Q: What is the target?

A: It is a BON domain-containing protein from a Dehalococcoidia bacterium, possibly just one domain of it. The site is a mostly helical patch with adjoining loops, mixing hydrophobic and acidic side chains.

Q: Here is the target sequence: MLEVEIRVMGHVNRDWSNMFGDLAITHKMDGSTTLSGSVRDQSELRGVLSALADLGLDLISVNTKTKSNANILHEGGD

And here is the starting binder, a nanobody, numbered sequentially rather than by an antibody scheme: EVQLVESGGGVVQPGGSLRLSCVASRITVSTAVMAWYRQTPGNQRDWLATIFSSGFLMYADSVKGRFTVSRDNAKNTVYLQMNSLRPEDTALYYCRDLRLDYWGQGTLVTVSS

Modelled complex:
């Protein structure tokens, strides 16, 4: 599992939020949106980023870390 | 004006399969973001699956592994292949262009013995 924080410019339409239901969506007053939570792996992260771009939400930043506590997972790993 | 026309609904037994079609006009499905929804009486429309312009696919957990979205760009058509159908899959099924917010009229799927 990867812990992610994705920031995009634009608001995620409430009708789309179910697609990102495993990610918490926070709309900001400056017109940006933060999606945060966990994804399974790098492939899912890339898919989410591609989906956001396809919906017209320009990427601001992506921050990731592995859930590396007792499970010995690292950034870039499953 | 964009038009989306669903077809392929019908009555099927539990465990059966159906393929729904969504024929689009005045948009090009290969560059659209197309999704499938369903609605049961008394409930809001539930998102099921999306095919993005790149071909990337997303599925709701309730249908993952049973439903598959695909498209045929030559026919300007998006498909929903539904396998291992259950009585709770009984619903009116819609396709939608997510960016333009156009909906089809829906096609009814009934799963009963």

How do they meet?

A: The binder's CDR2 lies against the target's helices, around Met19, Phe20 and the stretch from Gly47 to Leu55. CDR3 reaches the target's Asp15, Met19, Asp54 and Leu55, while the binder's Val33 in CDR1 touches Asp54 and its framework Trp47 rests on Asn18 and Met19. All structures and outcomes here are computed predictions, and none has been measured. Each round edits the reference, the best binder so far, and only an improvement replaces it.

Q: What comes of alanine in place of Thr50 and leucine in place of Phe56, both in CDR2?

A: The pair ranks about level with the reference and is not kept. Ala50 gives up threonine's contact with the target's Met19. Leu56 still covers the target's Gly47 and adds Ala51, while the binder's Met58 loses the target's Val48. Gains and losses may cancel.

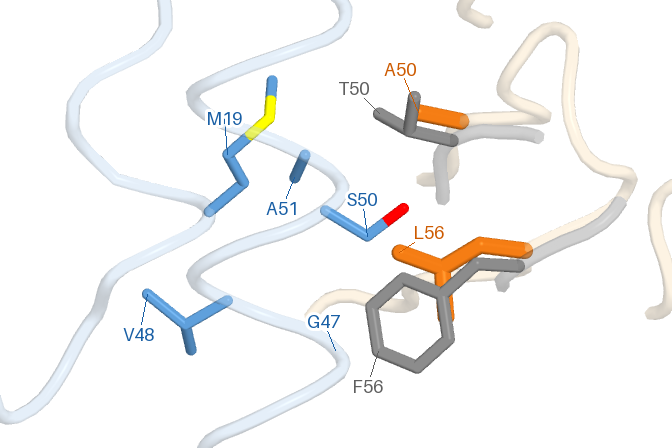
Alanine in place of Thr50 and leucine in place of Phe56 near the target's Met19, Gly47 and Ala51, with old side chains gray, new ones orange and target residues blue. In every panel, a dashed line is a polar contact in that particular model; the text goes by what most predictions agree on, which may be fewer bonds.

Q: And leucine in place of Met34, in CDR1?

A: It ranks better and becomes the reference. Neither residue makes steady contact with the target, so the interface doesn't explain the gain. This position usually faces a nanobody's core, where leucine might help support the loop.

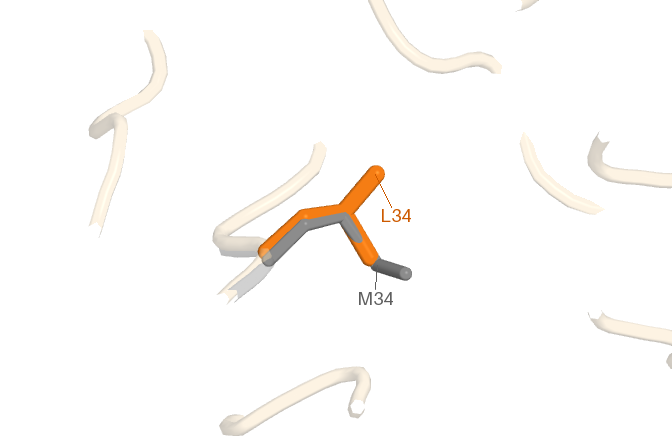
Leucine in place of Met34, with no target residue near enough to draw.

Q: What about lysine in place of Phe52 in CDR2, with phenylalanine in place of Leu98 in CDR3?

A: That is far inferior by the score, and no reliable binding arrangement emerges. In the reference, Phe52 lies on the target's Ala51, Asp54 and Leu55, and Leu98 on its Met19 and Leu55. A charge on this largely greasy surface could be costly, as could a bulkier ring beside it.

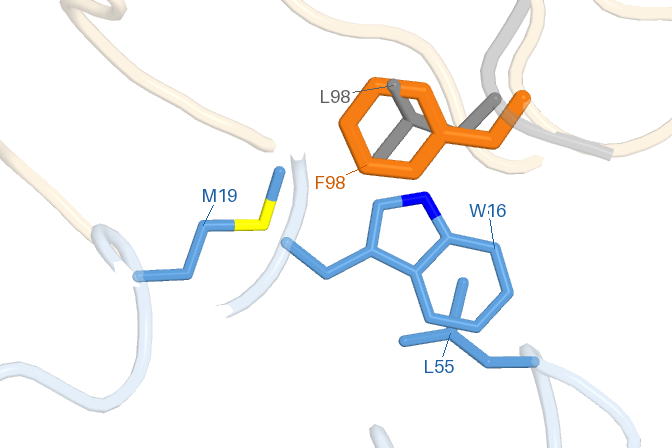
Phenylalanine in place of Leu98, laid onto the reference's pose, by the target's Trp16, Met19 and Leu55.

Q: How does proline in place of Arg99, in CDR3, fare?

A: The ranking is essentially unchanged, so the reference stands. Arginine forms a salt bridge with the target's Asp54, packs against it and hydrogen-bonds to its backbone. Proline only grazes Asp54, and the binder's Met58 loses the target's Val48. The salt bridge appears dispensable.

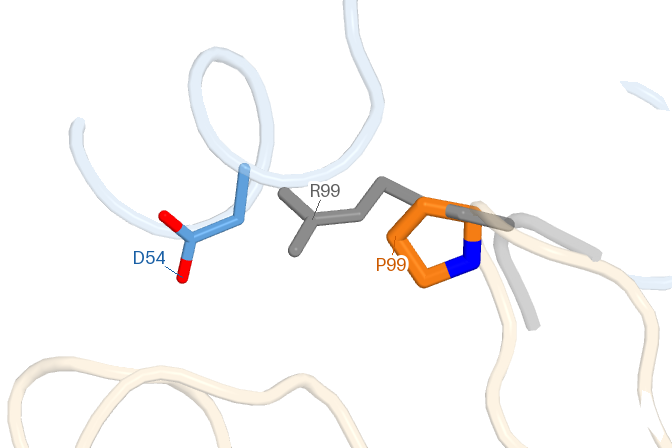
Proline in place of Arg99, beside the target's Asp54.

Q: And tyrosine in place of Arg99?

A: This one ranks worse. Tyrosine trades arginine's interactions with the target's Asp54 for packing on Leu55, and the binder's Phe52 also loses Asp54. Since proline drops the salt bridge at no evident cost, the likelier trouble is a large ring disturbing the neighbouring fit.

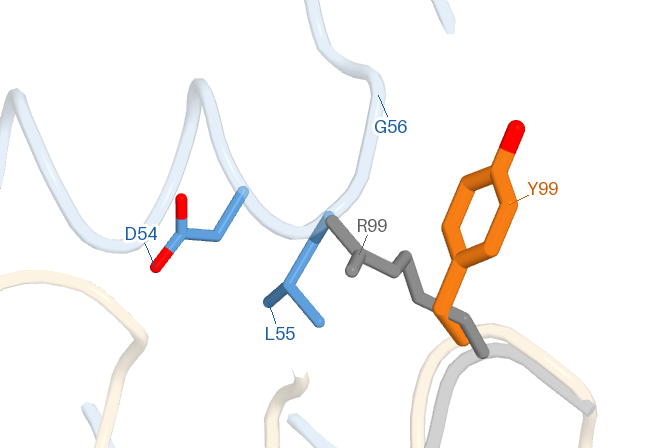
Tyrosine in place of Arg99, near the target's Asp54, Leu55 and Gly56.

Q: What happens with tyrosine in place of Phe52 and leucine in place of Phe56?

A: The result is inferior by the score. Tyr52 keeps the target's Ala51, Asp54 and Leu55, and Leu56 keeps Gly47. Around them, the binder's Val33 gains the target's Leu55, and its Met58 leaves Met19 and Phe20 for Ala51. Uncovering those hydrophobic residues may be the cost.

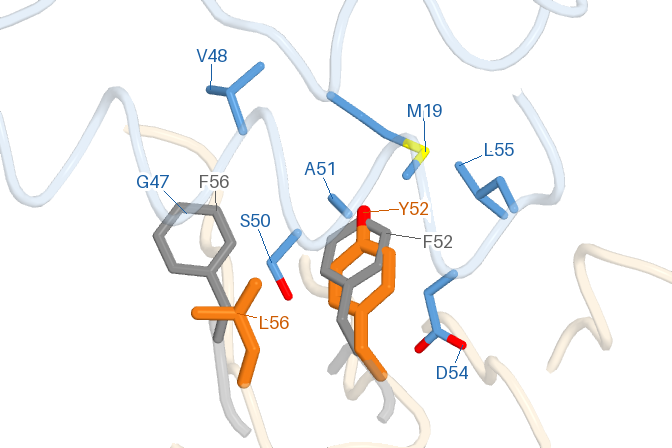
Tyrosine in place of Phe52 and leucine in place of Phe56, near the target's Gly47, Ala51, Asp54 and Leu55.

Q: What about threonine in place of Ser53 in CDR2, with asparagine in place of Arg99?

A: Together they rank better, and both enter the reference. Thr53 preserves serine's backbone and side-chain hydrogen bonds to the target's Asp54 and now packs against it too, plausibly through its added methyl. Asn99 keeps the bond to Asp54's backbone without the salt bridge or packing. The binder's Met58 loses the target's Val48. Compact polar groups seem to suit this spot, though the credit can't be divided.

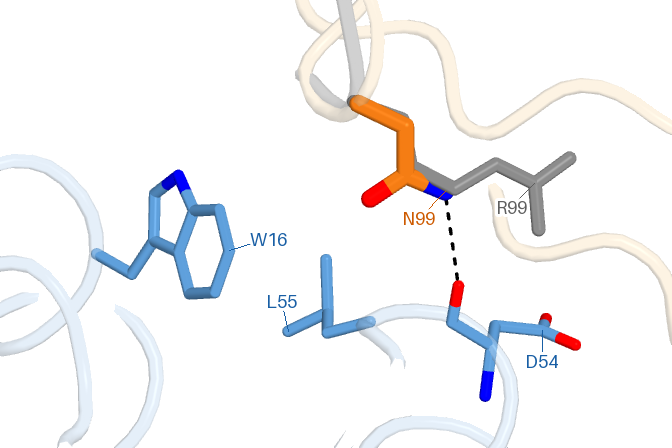
Asparagine in place of Arg99, near the target's Trp16, Asp54 and Leu55.

Q: And leucine in place of Met58 in CDR2, with isoleucine in place of Leu98?

A: This pair is superior by the score and is carried forward. Leu58 covers the target's Met19 and Phe20, as methionine does. Ile98 keeps Met19 and exchanges Leu55 for Trp16. The binder's Phe56 gains the target's Ala51, while its framework Asp61 comes near the like-charged Asp22. The branched side chains may fit this hydrophobic surface more snugly, but either could be responsible.

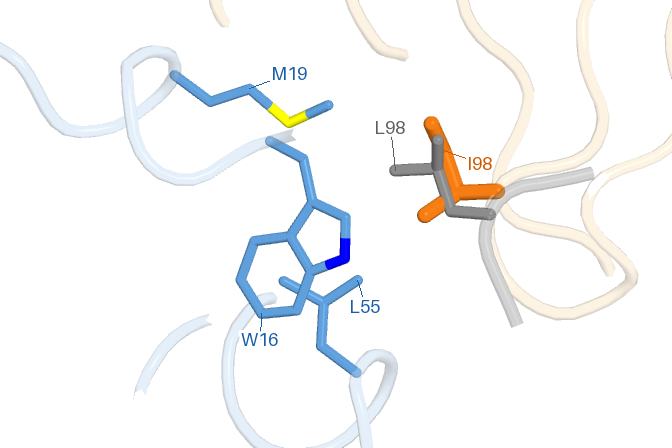
Isoleucine in place of Leu98, near the target's Trp16, Met19 and Leu55.

Q: What follows from glycine in place of Phe56 and tyrosine in place of Arg96, in CDR3?

A: The design ranks far worse, with no trustworthy placement on the target. In the reference, Phe56 spreads over the target's Gly47, Val48 and Ala51, and Arg96 forms a salt bridge with its Asp15. Glycine has no side chain to pack and tyrosine no positive charge, so both losses may matter.

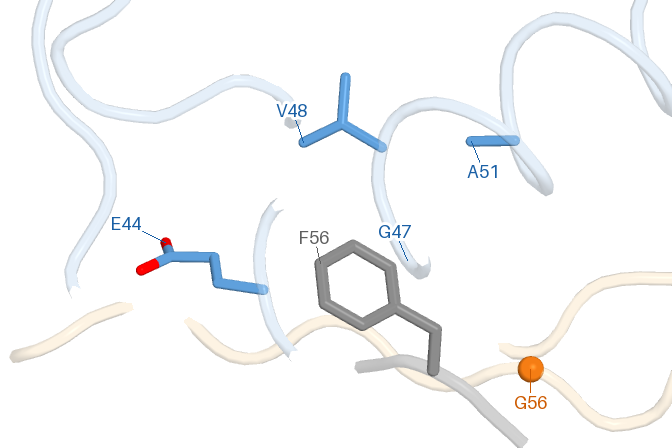
Glycine in place of Phe56, near the target's Gly47, Val48 and Ala51.

Q: How about tyrosine in place of Phe52 and methionine in place of Arg96?

A: By the score, it is far inferior. Tyr52 retains phenylalanine's partners, but Met96 loses the bridge to the target's Asp15 and finds no steady contact. The binder's Leu58 slips off the target's Met19, and its Asp101 in CDR3 no longer sits near Asp15. Any relief from separating those negative charges seems too small to compensate.

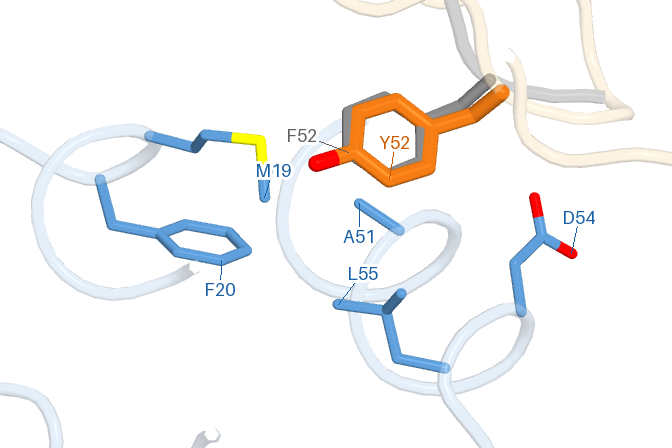
Tyrosine in place of Phe52, by the target's Ala51, Asp54 and Leu55.

Q: And methionine in place of Leu58, with glutamine in place of Arg96?

A: These also rank far worse. Met58 still reaches the target's Met19 and Phe20, but neutral Gln96 makes no lasting contact. The binder's Phe56 loses the target's Ala51, and its Asp101 again leaves Asp15. Every design lacking Arg96 falls steeply, which points to its salt bridge, although each carries another edit.

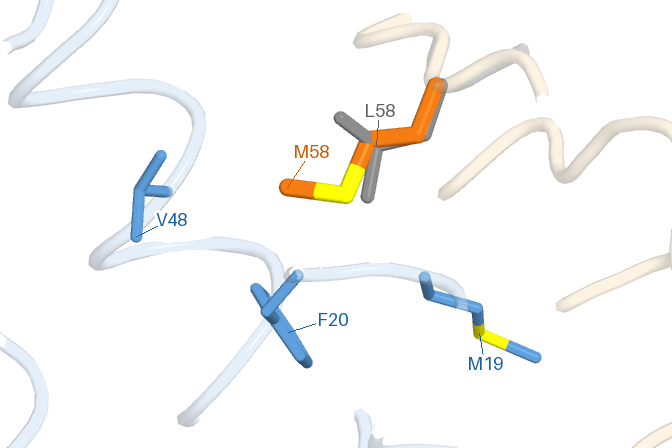
Methionine in place of Leu58, near the target's Met19, Phe20 and Val48.

Q: What does methionine in place of Phe56 do alone?

A: It ranks worse. Methionine holds the target's Gly47 and Val48 but misses Ala51, and the binder's Asp61 moves away from the target's Asp22. Glycine and alanine leave a flat stretch of helix, which a broad ring probably covers better than a flexible chain.

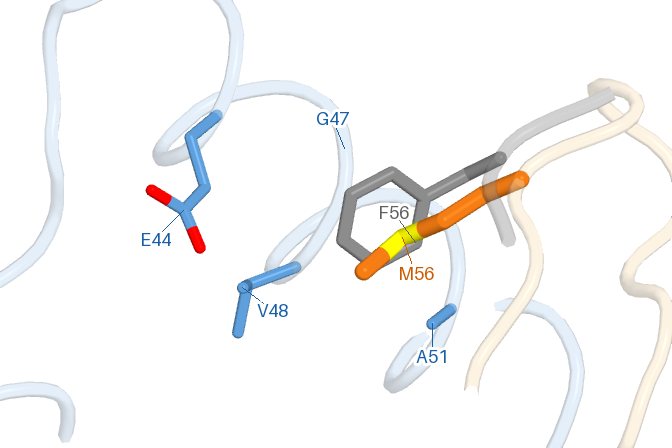
Methionine in place of Phe56, near the target's Gly47, Val48 and Ala51.

Q: And leucine in place of Phe56, with methionine in place of Leu58?

A: The combination is far inferior by the score. Leu56 keeps only the target's Gly47, losing Val48 and Ala51, while Met58 keeps Met19 but loses Phe20. The binder's Asp61 again leaves the target's Asp22. Leu56 with Met58 is tolerated in the opening round, but against a reference where Phe56 touches only Gly47; here there seems to be more packing to lose.

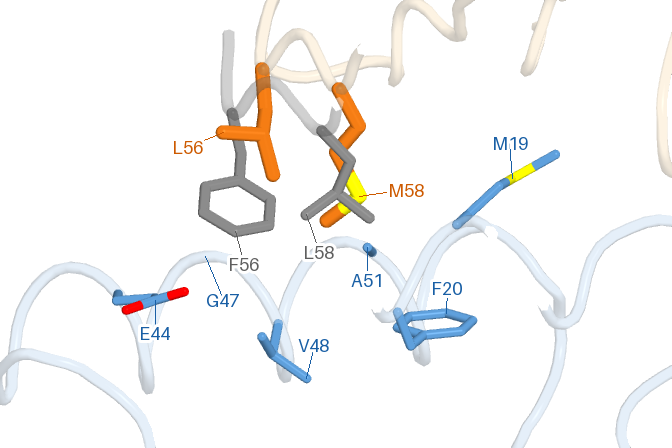
Leucine in place of Phe56 and methionine in place of Leu58, near the target's Met19, Phe20, Gly47, Val48 and Ala51.

Q: What about isoleucine in place of Phe52 and leucine in place of Phe56?

A: It ranks far worse, and the prediction settles on no dependable complex. The reference's rings cover the target's helix from Gly47 to Leu55. Both replacements are hydrophobic but smaller, suggesting that size and shape matter as well as greasiness.

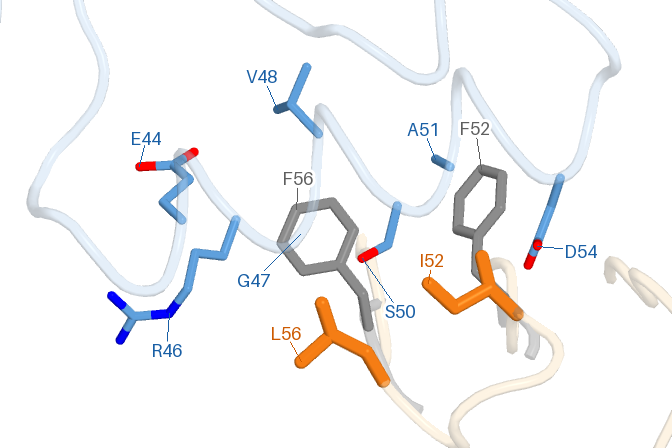
Isoleucine in place of Phe52 and leucine in place of Phe56, near the target's Gly47, Val48, Ala51 and Asp54.

Q: How do tyrosine in place of Phe52 and methionine in place of Leu58 compare?

A: They are inferior by the score. Tyr52 again keeps the target's Ala51, Asp54 and Leu55, while Met58 holds Phe20 but loses Met19. In every Tyr52 design, the binder's residue 58 loses Met19, so the hydroxyl may nudge the packing, though tyrosine never appears as a lone edit.

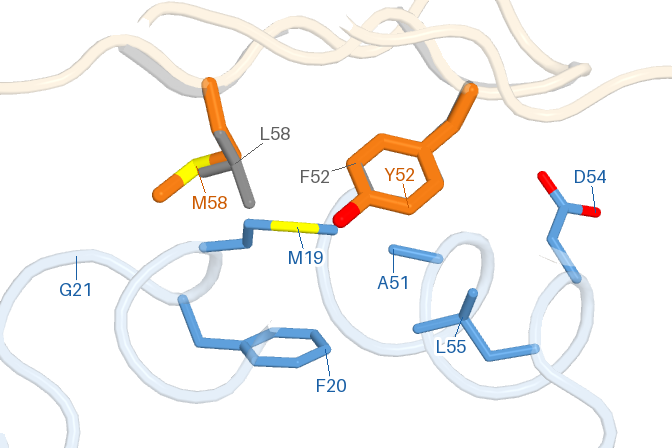
Tyrosine in place of Phe52 and methionine in place of Leu58, near the target's Met19, Phe20, Ala51, Asp54 and Leu55.

Q: And tyrosine in place of Leu58?

A: That ranks far worse. Tyrosine still touches the target's Met19 and Phe20, but the binder's Phe56 loses the target's Val48 and Ala51, and its Asp61 moves away from Asp22. The ring is probably too large, displacing its neighbour from the helix.

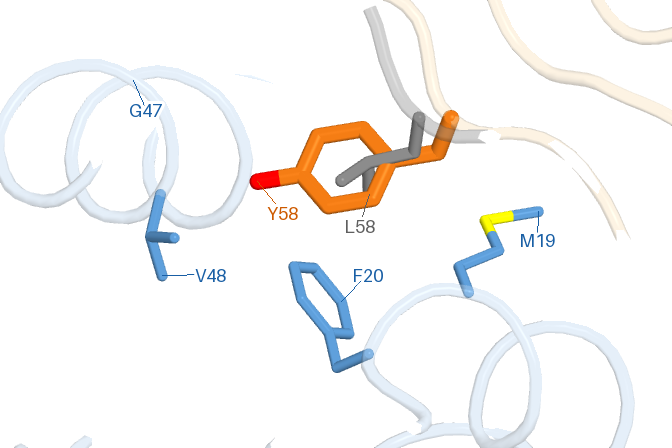
Tyrosine in place of Leu58, near the target's Met19, Phe20, Gly47 and Val48.

Q: Which design is best overall?

A: The one carrying Leu34, Thr53, Leu58, Ile98 and Asn99. It ranks far better than the start, with a confidently predicted interface.

Its sequence is: EVQLVESGGGVVQPGGSLRLSCVASRITVSTAVLAWYRQTPGNQRDWLATIFTSGFLLYADSVKGRFTVSRDNAKNTVYLQMNSLRPEDTALYYCRDINLDYWGQGTLVTVSS

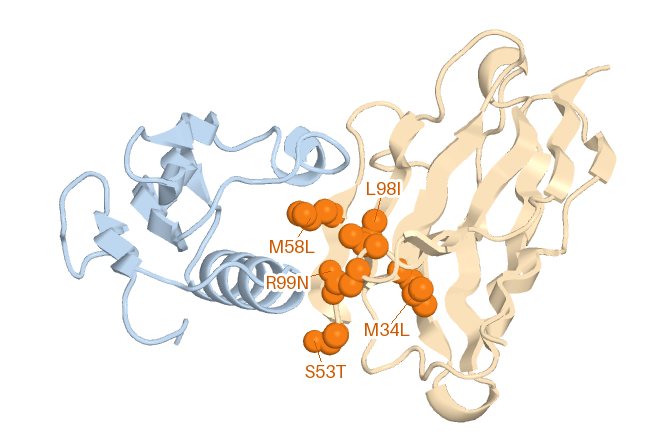
The final complex, with the target pale blue, the binder pale orange and side chains that differ from the start as orange spheres.

Q: What does this target want from a binder?

A: The predictions favor phenylalanines at binder positions 52 and 56, covering the target's helix from Gly47 to Leu55. They favor medium-sized, branched hydrophobic residues at 58 and 98, over the target's Trp16, Met19 and Phe20, with the binder's Trp47 and Thr50 also on Met19. The target's acids appear to differ: Asp15 is best met by arginine at 96, whereas Asp54 is well served by neutral hydrogen bonds from Thr53 and Asn99. Leucine is preferred at 34, away from the interface.

The predictions argue against tyrosine at 58 or 99 and methionine at 56. On the evidence of paired edits, they also discourage replacing Phe52, shrinking Phe56 or removing the charge at 96.